# Fitting a helical minibinder to a cysteine hydrolase

How does a small protein grip a surface that is part grease and part polar? This site on the cysteine hydrolase from Phreatobacter stygius spans loops, strands and helices, mixing hydrophobic side chains with charges and backbone groups. A binder has to cover the former while compensating the latter for any water it displaces.

The target sequence: MRQPAPLLICCDLQQEYIATGRAHTVRDGDAALGACGRLLSAWRDGMWPIVHLKRVARAAWFNPASSLTDWIPGWRPQPGELIFEHPLPSAYSSPRFADYLANLGPLDCFVMGFSLEETILSTAIEGFHRGQRLICISDAVAGSRPREDADPDAYLTTLIGLVARFAEIQTEEQALAAVG

The starting binder, 75 residues long: MSLRDLLDRLRALFPDDPEFRAAVDRIPRYFQRMYGPGLDFDAPLDDLSRFGYGPEVYFFYAENLIARYAERRRR

Predicted starting complex, target first:
């Protein structure tokens, strides 16, 4: 019996999330990007499939006219890697992404990128309901800064806990072992 | 028509773009990882459905690449 293929899903590695002092700015984005880079290298070396999600909307945020909607330099898709644009937080708001997954055999869908509370959480919830096996790579994700009176570490722990209700959680090390 | 025929036609769409050719040449490697070593690129497309991966997957990759590189050439 054939083992599920490991698909890497890069969520919204876009400048909006790393720009200083914005509503969507993630906490510890540099560390998450470092992990994303190592995971991308491993998937590319293994010739395993890679999907890049790009949040693009006719809205105040993620507008195609904004340079902040652009990919983060150094984390751009490479030739042969798929790109799906999605207007709402769930990746499944891209009908082409949903159709792509539906036409594949068994998949282990590894999820990394931004943000924990929007694209990752909403995609985990919807993927669970659709019967997709999602694995969130906890070292390679980031969420926004909580309100000033909240404990940022407790906030991050809570977000991971919510995602864990709908998806598996693995470390970068565990995910790398799956493709090595 | 075979997967090889489709890949040859795709490669020919932007003959002066070596980056596009490189992207197209990655598709067969992804298919071998997804379908396994039994994939026959010269078999009719209808035979691919027997492995649980239909010819529709090719069109997702082709469509994605065409849109991306057609947009680049307009600029």
């Amino acid at each position: 019996m054939r083992q599920p293929a490991p698909l890497l899903i890069c969520c919204d590695l876009q400048q909006e999330y790393i720009a200083t002092g914005r509503a969507h700015t993630v906490r510890d984005g540099d560390a998450a990007l470092g992990a994303c880079g190592r995971l991308l290298s491993a998937w590319r070396d293994g010739m395993w499939p890679i999907v890049h999600l790009k949040r693009v909307a006719r809205a105040a945020w993620f507008n195609p006219a904004s340079s902040l909607t652009d990919w983060i330099p150094g984390w751009r898709p490479q030739p042969g890697e798929l790109i799906f644009e999605h207007p709402l937080p769930s990746a499944y708001s891209s009908p082409r992404f949903a159709d792509y997954l539906a036409n594949l055999g068994p998949l282990d869908c590894f999820v990394m990128g931004f943000s924990l509370e929007e694209t990752i959480l909403s995609t985990a919830i919807e993927g669970f309901h659709r019967g997709q096996r999602l694995i969130c790579i906890s070292d390679a994700v980031a969420g926004s800064r909580p309100r000033e009176d909240a404990d940022p570490d407790a906030y991050l722990t809570t977000l991971i806990g919510l995602v864990a209700r709908f998806a598996e959680i693995q470390t970068e090390e565990q995910a790398l072992a799956a493709v090595g | 028509m075979s997967l090889r025929d489709l890949l040859d036609r795709l490669r020919a769409l932007f003959p002066d773009d070596p980056e596009f050719r490189a992207a197209v040449d990655r598709i067969p490697r992804y298919f071998q990882r997804m379908y396994g070593p039994g994939l026959d690129f010269d078999a009719p497309l209808d035979d691919l459905s027997r492995f649980g991966y239909g010819p529709e997957v090719y069109f997702f990759y082709a469509e994605n690449l065409i849109a991306r590189y057609a947009e680049r050439r307009r600029r």

Every structure and binding outcome here was predicted computationally, and none was measured. A script chose the edits and applied them to the best design so far, called the template.

## 1. Tyr30→Arg and Asn64→Gln

Tyr30, on the binder's second helix, lay against target Met47, Trp48, Pro49 and Gly80. Asn64, on its fourth helix, touched target Leu82 and hydrogen-bonded to the Ile83 backbone.

Our calculations indicated that these edits strongly disfavored complex formation. No reliable bound structure emerged, so the contacts could not tell us which edit was responsible.

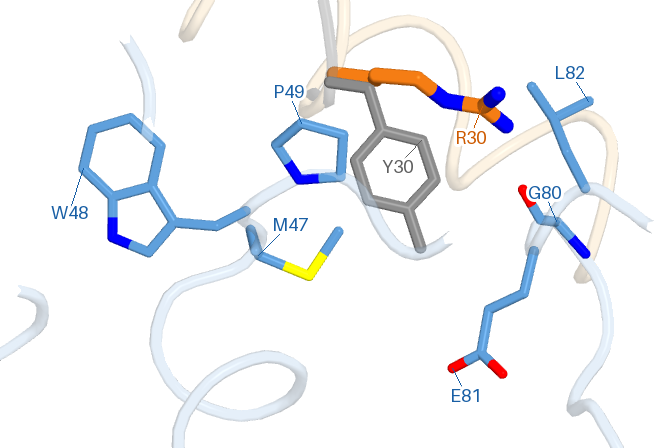
Tyr30→Arg near target Met47, Trp48, Pro49 and Gly80, with the old side chain gray, the new one orange and target residues blue. Here and below, any dashes link polar atoms that lie close in one sampled model; a bond that most other predictions lack is treated as absent in the text.

## 2. Tyr30→Arg and Phe60→Glu

The same replacement of Tyr30 came with an edit to Phe60, whose ring reached from helix 4 to target Arg96, Asp99, Tyr100 and Asn103.

When it came to this pair, predicted binding got much worse, and the binder's position became uncertain. Glutamate would remove an aromatic surface and bring negative charge near target Asp99, a plausible but unisolated cost.

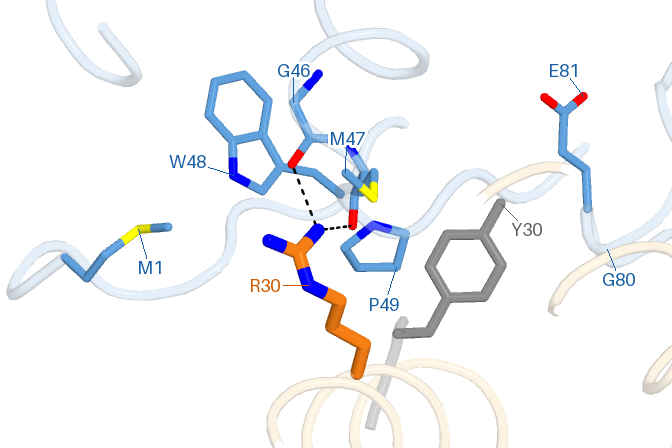
Tyr30→Arg beside the target loop from Gly46 to Pro49.

## 3. Ala23→Tyr and Phe60→Asn

Binder Ala23, on helix 2, rested on target Pro79, while binder Phe60 leaned on the target helix bearing Tyr100.

This mutant was predicted to be a far weaker binder than the template. It could not be placed convincingly. Tyrosine may have crowded the proline, or asparagine may have been too small and polar to stand in for a phenyl ring.

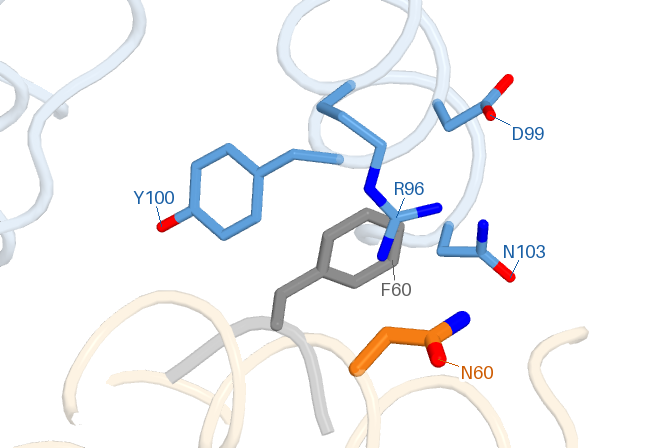
Phe60→Asn with target Arg96, Asp99, Tyr100 and Asn103.

## 4. Tyr30→Arg and Arg33→Lys

Both binder residues touched target Met47 and Trp48, and Arg33 also hydrogen-bonded to the target backbone at Gly46.

Binding-wise, the modelled mutant was severely impaired, leaving no trustworthy contacts to inspect. Tyr30→Arg had now appeared in three setbacks, but always with another edit, so its own effect remained unresolved.

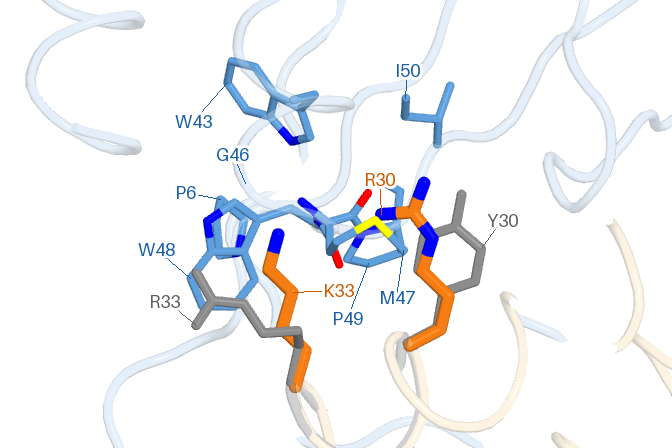
Tyr30→Arg and Arg33→Lys alongside target Gly46, Met47, Trp48 and Pro49.

## 5. Arg26→Tyr and Asn64→Leu

Binder Arg26 spanned two target loops, touching Met47 and hydrogen-bonding to the Pro79 backbone. Binder Asn64 bonded to the backbone of target Ile83.

The calculations indicated that this combination heavily disfavored the complex, and they gave no dependable arrangement. A leucine side chain cannot hydrogen-bond, so the target strand may have lost a polar partner.

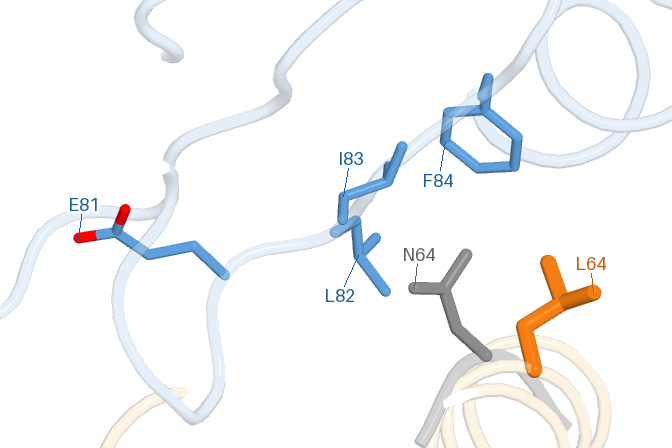
Asn64→Leu next to target Glu81 through Phe84.

## 6. Leu65→Lys and Arg68→Leu

On binder helix 4, Leu65 only grazed target Gly80. Binder Arg68 lay against target Ile83 and hydrogen-bonded to the backbones of Gln78 and Glu81.

With these edits, computed binding got far worse. The bound geometry was unclear, but leucine could not have reproduced arginine's bonds to the loop. The added lysine may also have contributed.

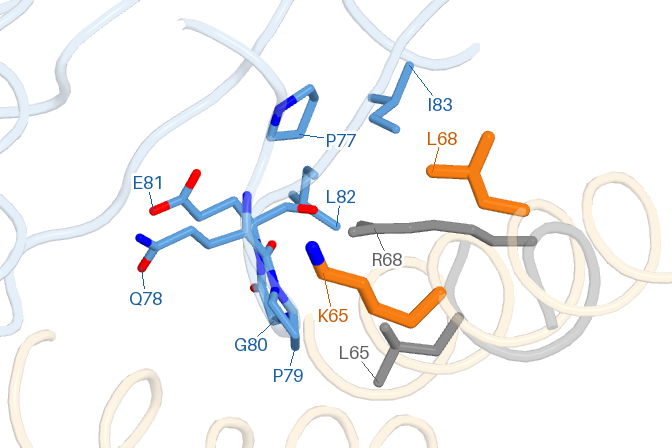
Arg68→Leu and Leu65→Lys with target Pro77 through Ile83.

## 7. Arg33→Trp and Gly52→Lys

Binder Arg33 bonded to target Gly46 and touched Met47 and Trp48. Gly52, in a binder loop, made glancing contact with target Asn103 and Gly105.

The mutant was expected to bind much more weakly than the template, and no credible complex was found. Rigid, bulky tryptophan may have been unable to reach the backbone as flexible arginine did.

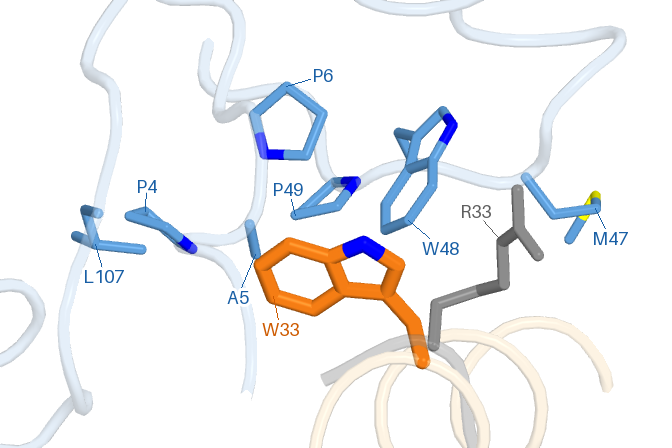
Arg33→Trp near target Met47, Trp48, Pro49 and Leu107.

## 8. Arg29→Phe and Arg33→Glu

Both helix 2 arginines touched target Met47, with Arg33 also donating its hydrogen bond to target Gly46.

In predicted binding, this mutant was badly impaired, and its placement was unresolved. A charged glutamate cannot donate to a backbone carbonyl, which offers one explanation, although the bulk of phenylalanine could also have mattered.

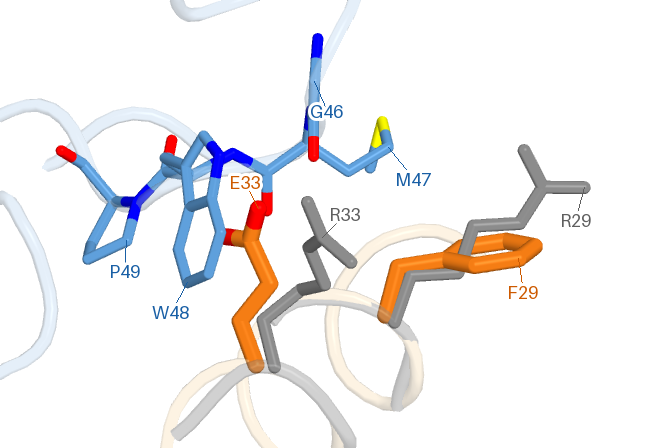
Arg33→Glu and Arg29→Phe beside target Gly46 through Pro49.

## 9. Arg29→Ile and Asn64→Gln

In the template, still the starting design, Arg29 touched target Met47, while Asn64 met target Leu82 and the Ile83 backbone.

Our calculations indicated that these edits strongly favored complex formation, and both were carried forward. Ile29 stayed on target Met47. Gln64 kept asparagine's interactions and also nestled against target Ile83.

Elsewhere, binder Met34 reached target Leu104, binder Phe60 reached target Phe84, and binder Tyr35 bonded to the target's Asn103 backbone. Binder Tyr30 and Arg33 let go of target Gly80 and Met47, respectively, and binder Tyr53 lost its bond to target Arg2.

Isoleucine plausibly suited the greasy methionine, while glutamine added reach without giving up the amide. Neither earned sole credit, and Gln64 had also been present in mutant 1.

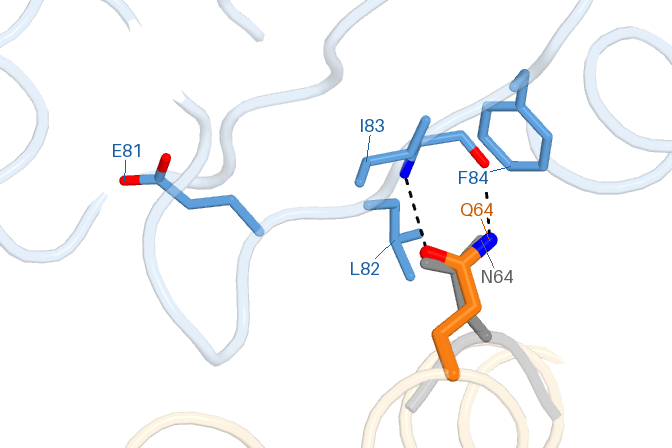
Asn64→Gln with target Glu81, Leu82, Ile83 and Phe84.

## 10. Tyr35→Trp and Gln64→Val

Binder Tyr35 touched target Leu104 and bonded to the Asn103 backbone. Binder Gln64 held the target strand at Leu82 and Ile83.

As for this pair, modelled binding got much worse, with no well-defined complex. The edits removed a hydroxyl and an amide that had each engaged the target backbone, and either loss could have hurt.

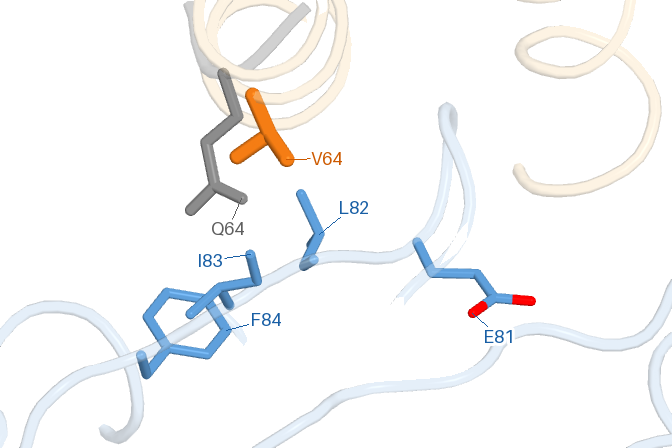
Gln64→Val near target Leu82 and Ile83.

## 11. Gly54→Ala and Phe59→Glu

Gly54, in a binder loop, just brushed target Asn103. Phe59, on helix 4, had no consistent contact with the target.

This mutant was predicted to be a stronger binder than the template, and replaced it. Ala54 now rested against target Asn103, Glu59 still had no lasting partner there, and binder Tyr61 lost contact with target Gly80. The new methyl may have filled a small gap or stiffened the loop, though an indirect benefit from Glu59 remained possible.

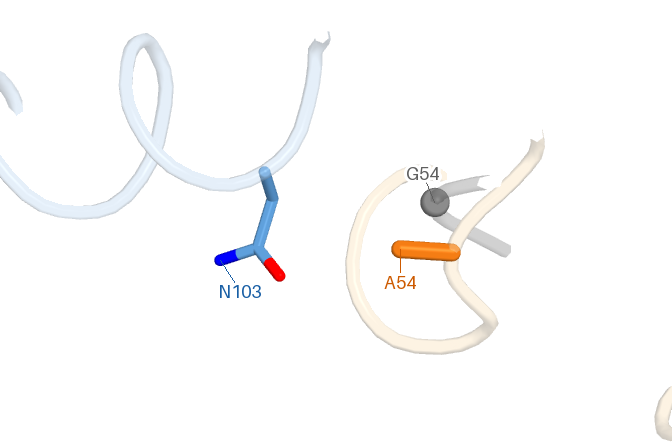
Gly54→Ala beside target Asn103.

## 12. Tyr30→Arg and Met34→Leu

Binder Tyr30 covered target Met47, Trp48 and Pro49. One turn along, Met34 touched target Pro49 and Leu104, and its backbone bonded to target Arg2.

Binding-wise, the computed mutant was improved, and it became the template. Arg30 traded the ring's packing for hydrogen bonds to the backbones of target Trp48 and Gly80, while Leu34 preserved methionine's contacts. Binder Glu19 and Phe20 gained contact with target Pro79 as binder Arg68 lost it, and binder Tyr61 returned to target Gly80.

Arginine's long, hydrogen-donating side chain suited bridging two loops, yet the same edit had featured in three large setbacks. Its value probably depended on context, whether Leu34, the previously adopted edits or the absence of its earlier companions.

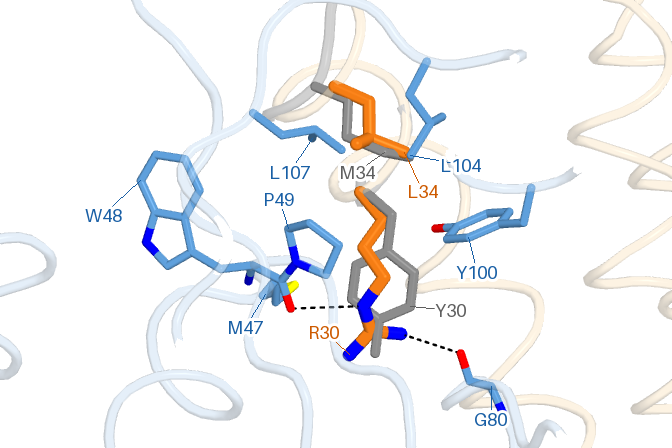
Met34→Leu and Tyr30→Arg among target Trp48, Pro49, Gly80 and Leu104.

## 13. Phe20→Lys and Arg68→Tyr

Binder Phe20 touched target Pro79. Binder Arg68 lay on target Ile83 and bonded to the backbones of Pro77, Gln78 and Glu81.

Calculations indicated that these edits sharply disfavored association, and no reliable binding mode appeared. Tyrosine's hydroxyl probably could not engage the loop's carbonyls as arginine's guanidinium had, and lysine also took a hydrophobic ring away from the proline.

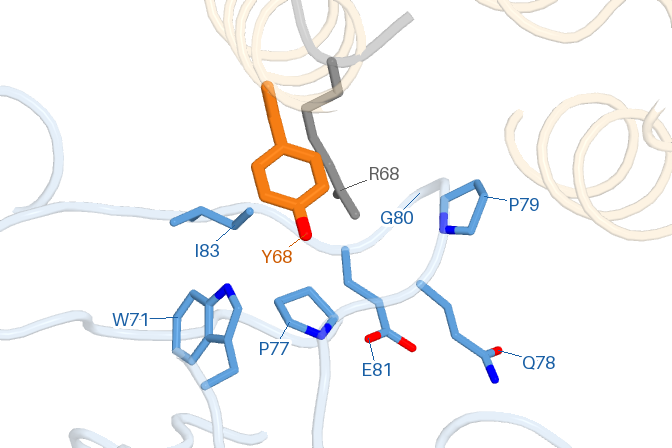
Arg68→Tyr with target Pro77, Gln78, Glu81 and Ile83.

## 14. Ala23→Leu and Leu34→Ala

Binder Ala23 sat against target Pro79, and binder Leu34 against target Pro49 and Leu104.

When it came to this exchange, predicted binding got far worse. Without a dependable structure the cause was uncertain: leucine may have overfilled a tight spot, or alanine left a hydrophobic patch uncovered.

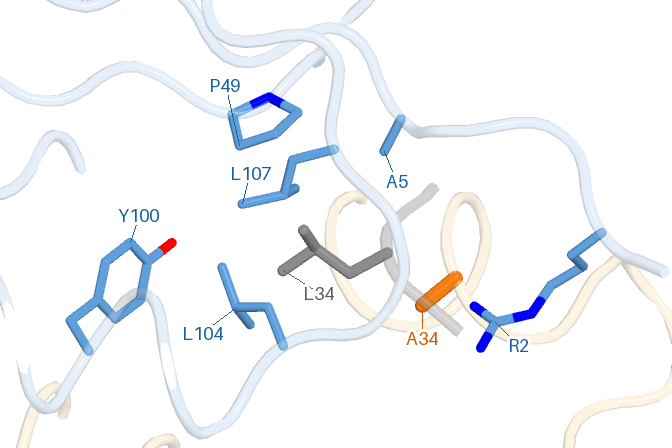
Leu34→Ala near target Arg2, Pro49 and Leu104.

## 15. Ile29→Val and Gln64→Glu

Binder Ile29 touched target Met47, while binder Gln64 lay along target Leu82 and Ile83, bonding to the latter's backbone.

The mutant was modelled as a weaker binder than the template. Val29 retained its contact. Glu64 stayed on target Leu82 but left Ile83, bonding to the Gly80 backbone instead. Binder Glu19, Phe20 and Ala23 all lost target Pro79, though binder Arg68 gained it and binder Glu56 reached target Asn103. Losing the amide's hydrogen donor may have shifted the fit, but valine's role could not be separated.

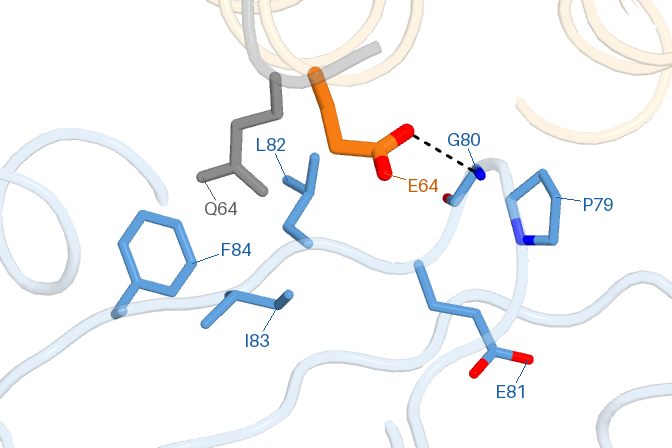
Gln64→Glu alongside target Pro79 through Phe84.

## 16. Arg33→Lys and Gln64→Asp

Binder Arg33 bonded to target Gly46 and rested on Trp48, while binder Gln64 engaged target Leu82 and Ile83.

In terms of predicted binding, this mutant was impaired, and the template stayed. Lys33 preserved arginine's interactions, but Asp64 kept only target Leu82, and binder Tyr61 lost target Gly80. That made aspartate, shorter and lacking a donor, the likelier cause.

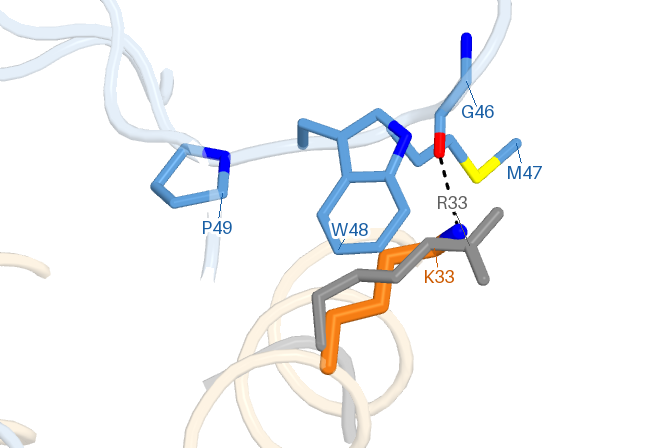
Arg33→Lys with target Gly46, Met47, Trp48 and Pro49.

## The resulting design

Mutant 12 was the best overall, predicted to bind far better than the start, with a confidently modelled interface. It carried Arg29→Ile, Tyr30→Arg, Met34→Leu, Gly54→Ala, Phe59→Glu and Asn64→Gln.

Its sequence: MSLRDLLDRLRALFPDDPEFRAAVDRIPIRFQRLYGPGLDFDAPLDDLSRFGYAPEVYEFYAEQLIARYAERRRR

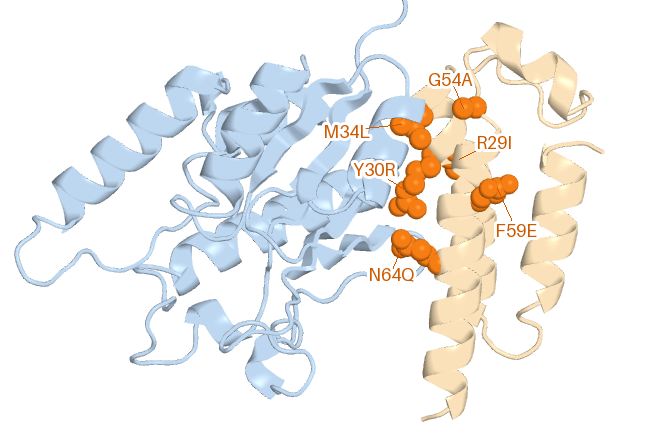
The whole final complex, with the target pale blue, the binder pale orange and side chains that differ from the start as orange spheres.

## What this target wants

The predictions favored long hydrogen-bond donors aimed at the target backbone. Binder Gln64 reached target Ile83, and binder Arg68 held target Pro77, Gln78 and Glu81. Binder Arg33 bonded to target Gly46, a contact lysine could also make. Binder Arg30 bridged target Trp48 and Gly80, but was favored only alongside Leu34 in an already edited template.

Around those bonds, the models favored well-sized hydrophobic groups: binder Phe20 and Ala23 on target Pro79, binder Ile29 on target Met47, and binder Leu34 on target Pro49 and Leu104. The binder's aromatic Phe60 and Tyr61 covered target Leu82 and Tyr100, while its small Ala54 met target Asn103. Binder Tyr61 was never edited, nor was Glu63, which formed a salt bridge with target Arg96.

The predictions disfavored binders with acidic or aliphatic residues at 64, leucine or tyrosine at 68, glutamate or tryptophan at 33, polar residues at 60, or bulk at 23. Every mutant carried two edits, so each of these preferences is an inference from pairs.